Fitting a nanobody to a charged helical face of a PadR regulator

The site on this PadR family transcriptional regulator from Acidobacteriota posed a problem of mixed chemistry. Its mostly helical surface set alanine, threonine and leucine among long side chains of both charges, so a binder had to cover nonpolar patches while accommodating acids and bases. All structures and binding outcomes described here were computed, and none came from an experiment.

Target sequence: MTSLPDTVTREILLSFWKVHILHHAEERVIYGQWIANELRRHGYNISPGTLYPLLKRMELNGWLKCSQSPRAGAHARKEYRLTKEGARILTLIRAQVEQLYREVVEEVRDYRRRASPTR

Starting nanobody sequence: QVQLQESGGGLVMTGGSLRLSCAVSGRTVDTLSMAWFRQAPGKEREFVSGMTGRRGNTYSADSVKDRFTISRDKTKNTVYLQMNSLKPEDTAVYYCAAAFTRLVELLDDKLLYTYWGQGTQVTVSS

A model of the two together, with the target as the first chain:
Amino acid sequence: MTSLPDTVTREILLSFWKVHILHHAEERVIYGQWIANELRRHGYNISPGTLYPLLKRMELNGWLKCSQSPRAGAHARKEYRLTKEGARILTLIRAQVEQLYREVVEEVRDYRRRASPTR
Amino acid sequence: QVQLQESGGGLVMTGGSLRLSCAVSGRTVDTLSMAWFRQAPGKEREFVSGMTGRRGNTYSADSVKDRFTISRDKTKNTVYLQMNSLKPEDTAVYYCAAAFTRLVELLDDKLLYTYWGQGTQVTVSS
Repeated sequence: MTSLPDTVTREILLSFWKVHILHHAEERVIYGQWIANELRRHGYNISPGTLYPLLKRMELNGWLKCSQSPRAGAHARKEYRLTKEGARILTLIRAQVEQLYREVVEEVRDYRRRASPTR
Repeated sequence: QVQLQESGGGLVMTGGSLRLSCAVSGRTVDTLSMAWFRQAPGKEREFVSGMTGRRGNTYSADSVKDRFTISRDKTKNTVYLQMNSLKPEDTAVYYCAAAFTRLVELLDDKLLYTYWGQGTQVTVSS
């Protein structure tokens, strides 16, 4: 039996991976191998061929800032930090994640809610 | 579901003091960043003072930073705005708001706030 992430849900999981990356970048400098291992620990098997273009896209969007050591190549690695814009996006996404969790996981239906940021 | 309810508004003389309260339900008050905004007639809602969640770092608009202090009481799950040396230009509806930011430098961006109270009127007379 194949895993659902491998056969059915990759397109959706890309969005979850971005949120995970933003979350970890808030508290620490991150780099590719580290974040790949962290995603794998949560059951996400992301390949380098997927991960590095994703990080590049997040940098081009202005959510991450990339830097590289000026030292010789073997010690040079791309490191990523959260930008102010990335932090703004993460803040908005946290609100959406909480709403989604309540609706999808806890099955709480609050149809009398007066203030929805996205309605 | 987080709900915010302000109280403590009213009429006060120039130079007086007032303390606004914001009762928070649905979450513990120190798990969200909290802020006060105000809106005078004919003006846009503007940031007054804010406090980050667990760290409790505060930031206030320049126009009030010497006079207004945000604080919280975890036991009562309530946020306060202590307003001293009030001026007629402080007359406005004051709103309590909550956001999922953790950074003090984002406290003044009203577009980031998910939950809002209904507002309480503060009127400062001469």

Residues were numbered sequentially along each chain, not by an antibody scheme. In the nanobody's CDR3, Phe100 lay against target Arg94, Ala95 and Glu98, Leu106 against target Lys84, Ala87 and Arg88, and Leu112 against target Arg88 and Leu92. Binder Arg27, Arg102 and Asp109 formed salt bridges with target Glu98, Glu26 and Arg88, respectively. Each mutant was made from the parent, the best nanobody up to that point.

Valine in place of Leu111, serine in place of Leu112 and tryptophan in place of Tyr115 were worth a look, because together they impaired predicted binding. Of these CDR3 residues, only Leu112 had made substantial contact. The mutant had no reliable pose, perhaps because small, polar serine could not cover target Leu92.

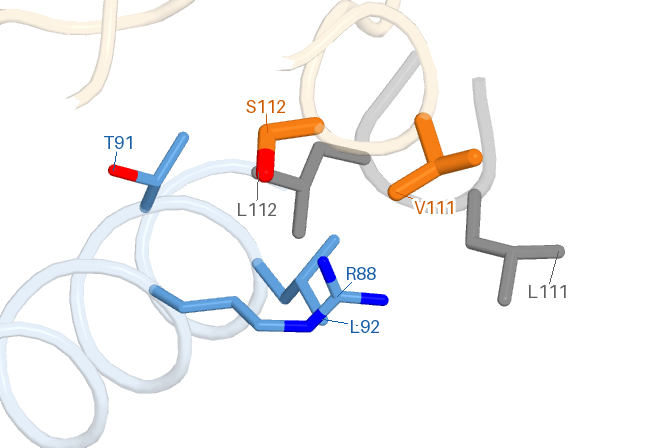
Serine in place of Leu112 and valine in place of Leu111 near target Arg88, Thr91 and Leu92, with old side chains gray, new ones orange and target residues blue. These views use one predicted model apiece and draw its polar contacts as dashes; some don't hold up in repeat predictions, and the text doesn't count them.

Assessed with glutamine in place of Thr101 and tryptophan in place of Arg102, the binder was predicted to underperform the parent. The threonine had rested on target Thr91, and the arginine had paired with target Glu26. Tryptophan could not supply that charge, and no dependable complex emerged.

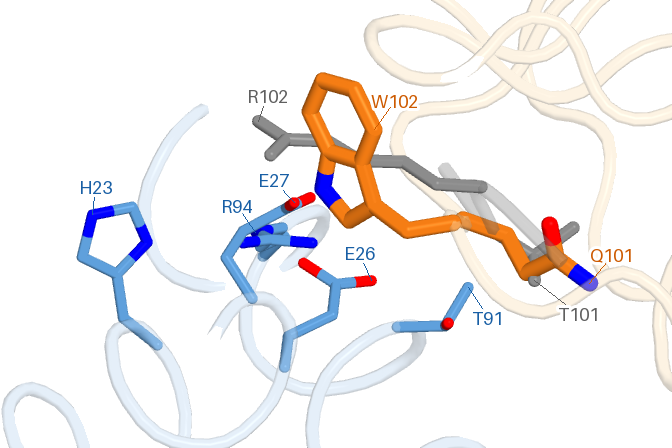
Tryptophan in place of Arg102 and glutamine in place of Thr101, near target Glu26, Thr91 and Arg94.

With tryptophan in place of Phe100 and arginine in place of Leu106, modelled binding weakened. The pose was uncertain, but the larger ring may have fitted poorly over target Ala95, and arginine may have been repelled by target Lys84 and Arg88.

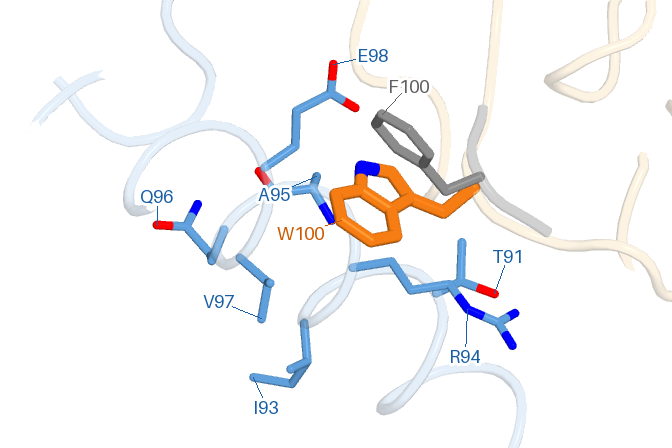
Tryptophan in place of Phe100, overlaid on the parent's pose near target Arg94, Ala95 and Glu98.

As a variant of the parent, the mutant with isoleucine in place of Leu106 and tryptophan in place of Leu111 was a weaker predicted binder. Both positions stayed hydrophobic, suggesting a problem of shape near target Ala87 or Leu92, although no trustworthy pose confirmed it.

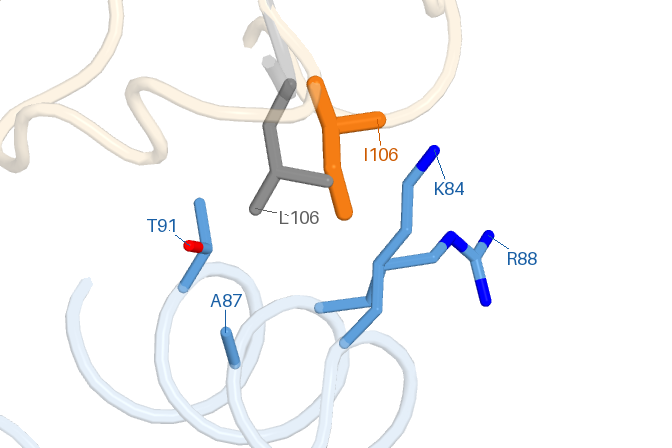
Isoleucine in place of Leu106, overlaid on the parent's pose near target Lys84, Ala87 and Arg88.

When the binder carried phenylalanine in place of Met34 and arginine in place of Phe100, its predicted affinity fell. Met34, in CDR1, had made no consistent target contact, whereas the other change replaced a ring with a positive charge beside target Arg94. Either altered internal packing or repulsion might explain the unsettled pose.

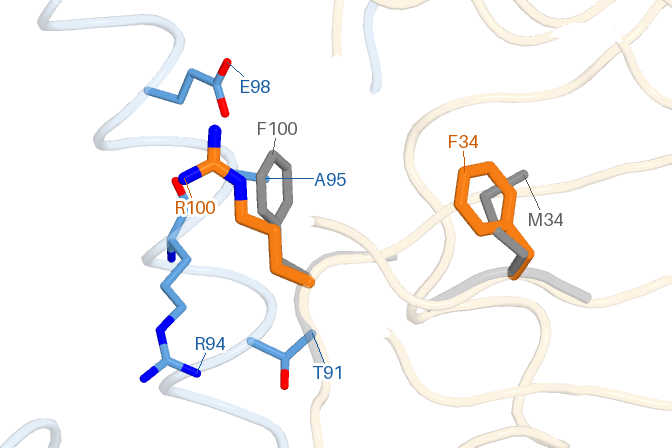
Arginine in place of Phe100 and phenylalanine in place of Met34, overlaid on the parent's pose near target Arg94 and Glu98.

Leucine in place of Phe100, tyrosine in place of Arg102 and glutamate in place of Asp109 deserved attention because they impaired computed binding. The mutant gave up the ring over target Ala95 and the charge facing target Glu26, and lengthened the acid facing target Arg88. It could not be placed reliably, and the effects were inseparable.

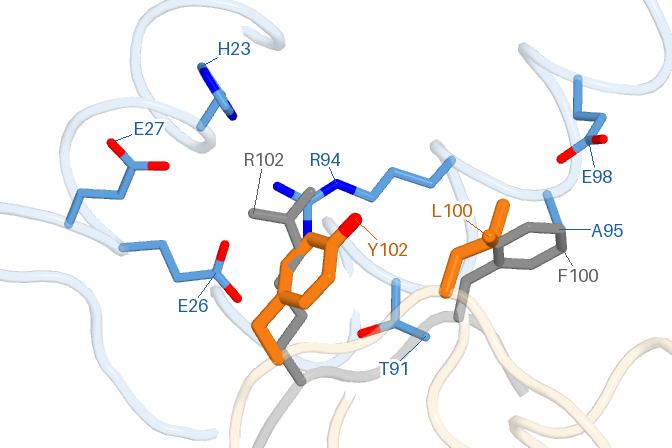
Leucine in place of Phe100 and tyrosine in place of Arg102, near target Glu26, Arg94 and Ala95.

Evaluated with valine in place of Arg102 and alanine in place of Leu112, the binder trailed the parent in predicted binding. Its contacts were unresolved, but the shorter side chains plausibly sacrificed the salt bridge to target Glu26 and the cover over target Leu92.

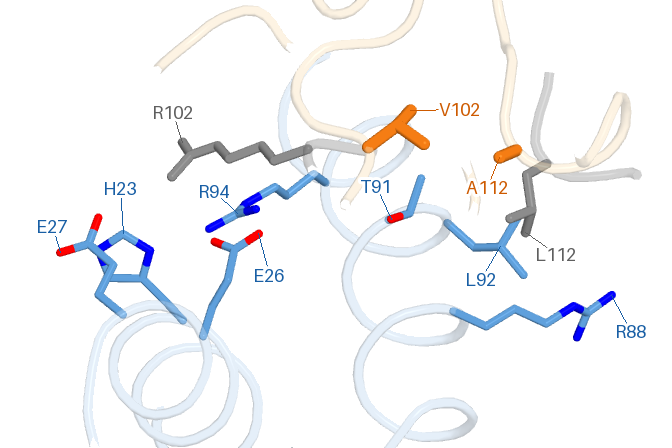
Valine in place of Arg102 and alanine in place of Leu112, near target Glu26, Arg88 and Leu92.

With tyrosine in place of Arg102 and lysine in place of Thr114, predicted binding declined. Tyrosine removed the positive partner of target Glu26, while lysine put a long, charged chain where threonine had met target Ala95. No clear pose showed which mattered more.

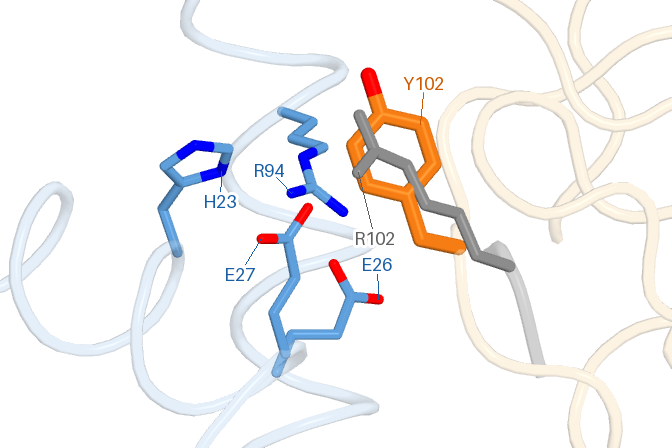
Tyrosine in place of Arg102, near target Glu26, Glu27 and Arg94.

The mutant with valine in place of Arg27, glutamate in place of Arg102 and arginine in place of Leu112 was modelled as a weaker binder than the parent. It lacked the charge that had paired with target Glu98 and found no convincing pose. Like charges facing target Glu26 and Arg88 may have contributed.

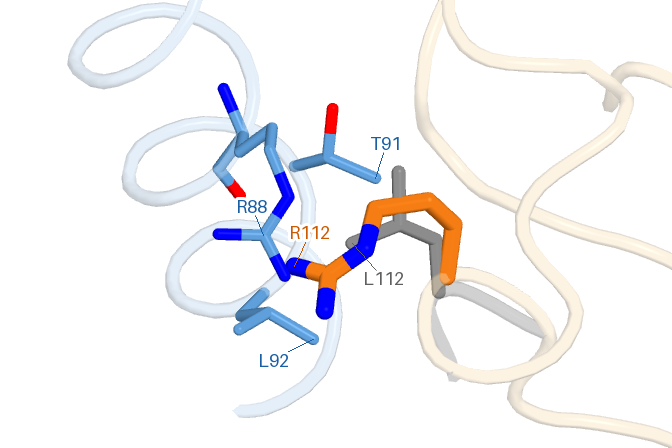
Arginine in place of Leu112, overlaid on the parent's pose near target Arg88, Thr91 and Leu92.

When the binder carried asparagine in place of Phe100, arginine in place of Thr101 and serine in place of Thr114, its expected affinity dropped. The original residues had lined the target helix from Thr91 to Glu98. Their more polar replacements probably covered it less well, though their placement was uncertain.

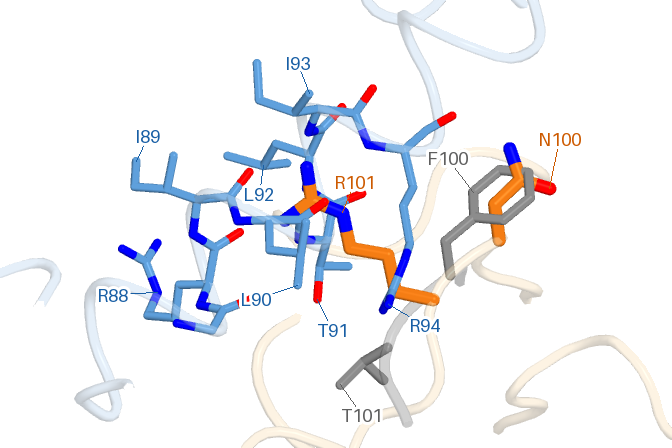
Asparagine in place of Phe100 and arginine in place of Thr101, overlaid on the parent's pose near target Thr91 and Arg94.

Glutamine in place of Leu106, phenylalanine in place of Leu112 and proline in place of Thr114 merited a look, because they hurt predicted binding. The leucines flanking target Arg88 became polar in one case and bulkier in the other, and proline may have distorted CDR3. No firm pose distinguished these explanations.

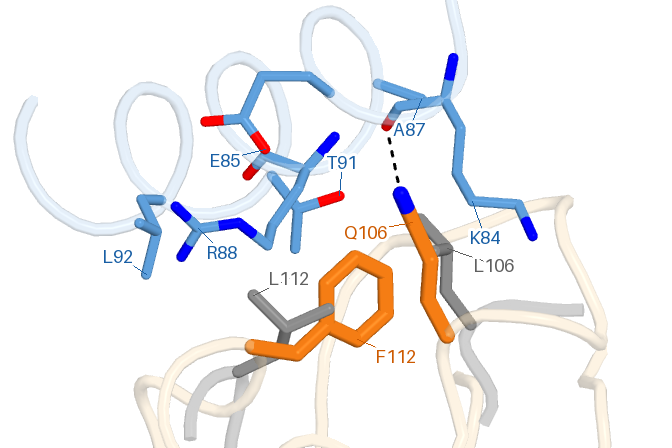
Glutamine in place of Leu106 and phenylalanine in place of Leu112, near target Lys84, Arg88 and Leu92.

Assessed with tyrosine in place of Glu105 and isoleucine in place of Leu112, the binder fell short of the parent in the predictions. Glu105 had only grazed target Lys84. Losing its charge or moving the side-chain branch beside target Leu92 could have been responsible, but the new contacts were undetermined.

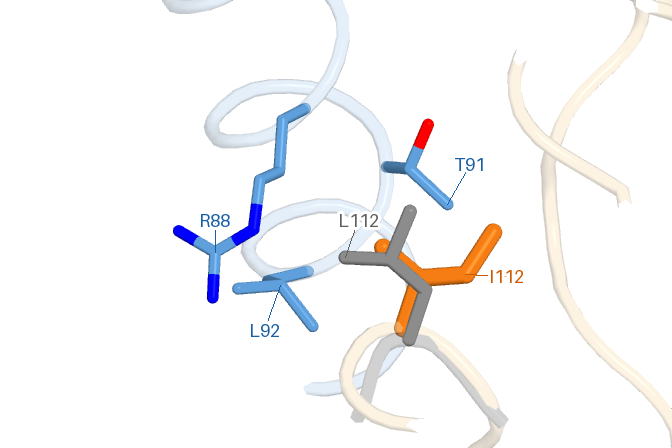
Isoleucine in place of Leu112, near target Arg88, Thr91 and Leu92.

With asparagine in place of both Arg27 and Phe100, and methionine in place of Asp109, computed binding weakened. The charged partners of target Glu98 and Arg88 disappeared along with the ring against target Arg94, which may be why no definite pose remained.

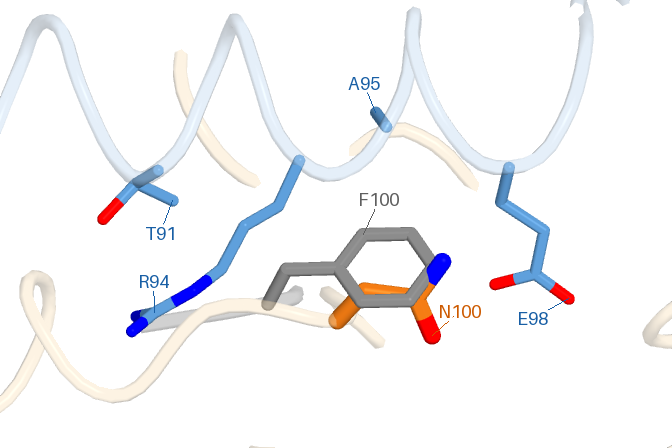
Asparagine in place of Phe100, overlaid on the parent's pose near target Arg94, Ala95 and Glu98.

As a variant of the parent, the mutant with lysine in place of Arg102 and asparagine in place of Asp109 was a poorer predicted binder. Even these conservative changes left the pose in doubt. Lysine kept the charge facing target Glu26 but perhaps lacked arginine's reach, while asparagine could not form a salt bridge with target Arg88.

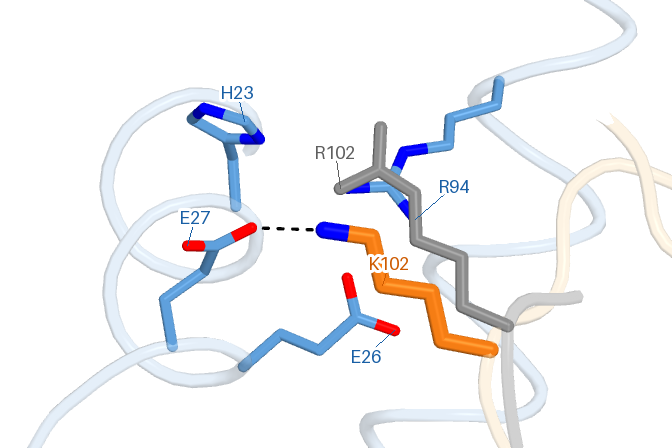
Lysine in place of Arg102, near target Glu26, Glu27 and Arg94.

When the binder carried alanine in place of Thr101, arginine in place of Leu103 and glutamine in place of Glu105, its predicted affinity rose. The pose shifted, and Arg103 settled against target Leu82, a strand residue, whereas the leucine had only brushed target Ala87. Ala101 made less contact with target Thr91, and Gln105 remained at the fringe of target Lys84. Arginine's length may have extended the interface, but no mutant isolated its effect. All three CDR3 changes were carried forward in the new parent.

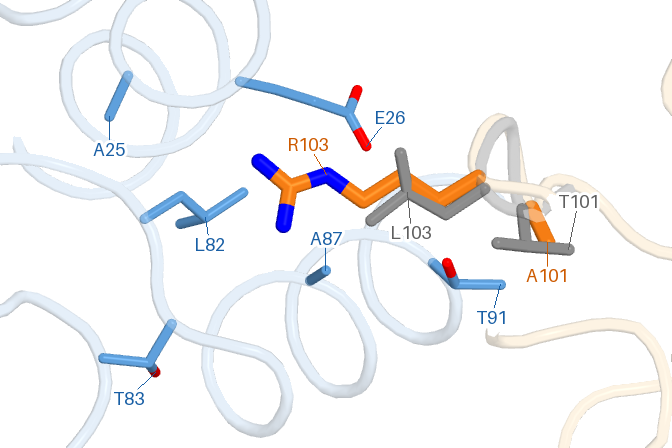
Arginine in place of Leu103 and alanine in place of Thr101, near target Leu82, Ala87 and Thr91.

Serine in place of Ala101 and threonine in place of Arg102 were worth examining, because they greatly impaired predicted binding. Locally the contacts looked reasonable: serine sat closer against target Thr91, and threonine hydrogen-bonded to target Glu26. However, the pose moved, position 102 no longer touched target Arg94, and binder Arg103 came away from target Leu82. Those losses may have outweighed the new contacts, and the parent was kept.

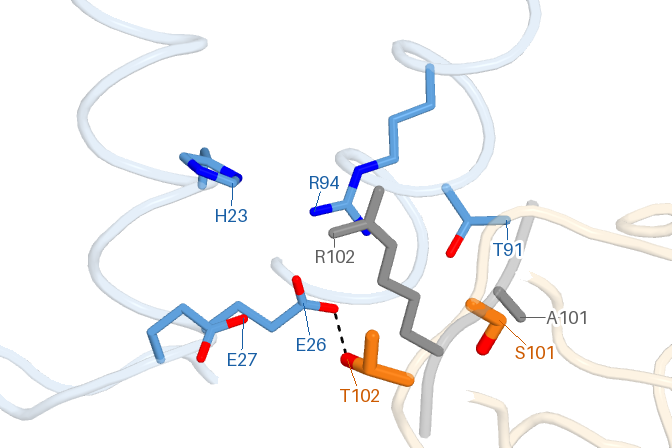
Threonine in place of Arg102 and serine in place of Ala101, near target Glu26, Thr91 and Arg94.

Evaluated with serine in place of Arg103, glutamate in place of Asp109 and tyrosine in place of Leu112, the binder was predicted to fall far below the parent. Serine was probably too short to reach target Leu82, and the larger residues may have crowded target Arg88. No reliable pose emerged, and the changes were dropped.

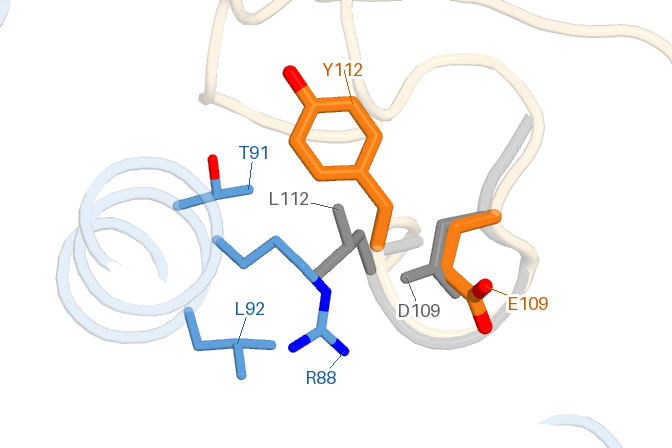
Tyrosine in place of Leu112 and glutamate in place of Asp109, overlaid on the parent's pose near target Arg88 and Leu92.

With tryptophan in place of Arg27 and phenylalanine in place of Leu32, both in CDR1, predicted binding improved greatly. Leu32 had made no lasting contact, but Phe32 lay against target Arg94, whose flat, charged group can suit an aromatic ring. Trp27 gave up the salt bridge to target Glu98 and found no regular partner, so contacts did not explain any contribution from it. Elsewhere, binder Ala101 closed onto target Thr91 and binder Arg102 regained its salt bridge to target Glu26, while binder Gln1 lost a hydrogen bond to the target's own Arg102. Both changes were kept, and neither could be credited alone.

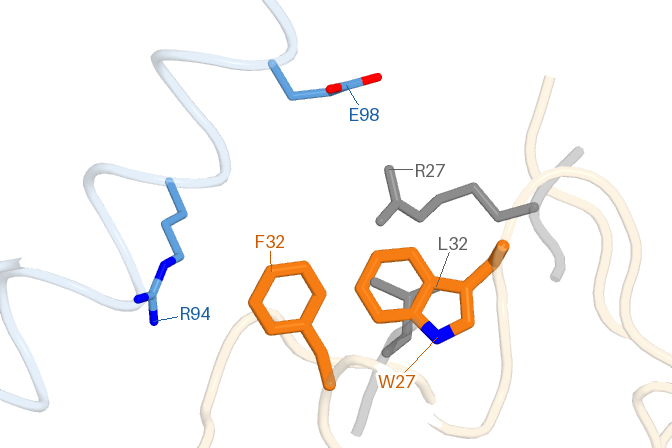
Tryptophan in place of Arg27 and phenylalanine in place of Leu32, with target Arg94 and Glu98.

This mutant was the best design overall, combining Trp27, Phe32, Ala101, Arg103 and Gln105. It was predicted to bind far better than the starting nanobody, with moderate confidence in the modelled interface.

Final nanobody sequence: QVQLQESGGGLVMTGGSLRLSCAVSGWTVDTFSMAWFRQAPGKEREFVSGMTGRRGNTYSADSVKDRFTISRDKTKNTVYLQMNSLKPEDTAVYYCAAAFARRVQLLDDKLLYTYWGQGTQVTVSS

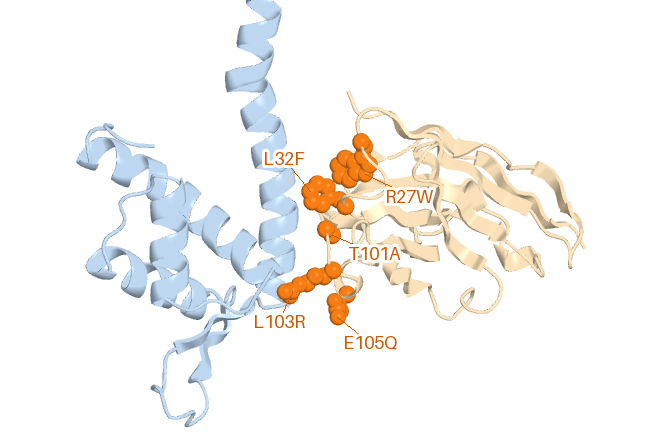
The whole final complex, with the target pale blue, the binder pale orange and side chains that differ from the start as orange spheres.

The predictions favored hydrophobic cover along the target helix, bordered by complementary charges. That meant aromatic rings at binder positions 32 and 100 against target Arg94, with Phe100 also covering target Ala95 and Glu98, and leucines at 106 and 112 around target Arg88. A small Ala101 sufficed against target Thr91. Among the binder's charged residues, Arg102 paired with target Glu26 and Glu27 despite the nearby target Arg94, Asp109 paired with target Arg88, and Arg103 lay against target Leu82 and hydrogen-bonded to its backbone.

The predictions disfavored every mutant that replaced binder Phe100, Arg102, Leu106, Asp109 or Leu112, even conservatively, whereas the salt bridge from Arg27 was dispensable in the best design. Because changes always came in groups, these preferences remained inferences. On balance, the predictions favored preserving that CDR3 core, avoiding polar or positive replacements for its leucines, and adding contacts from positions that had scarcely reached the target.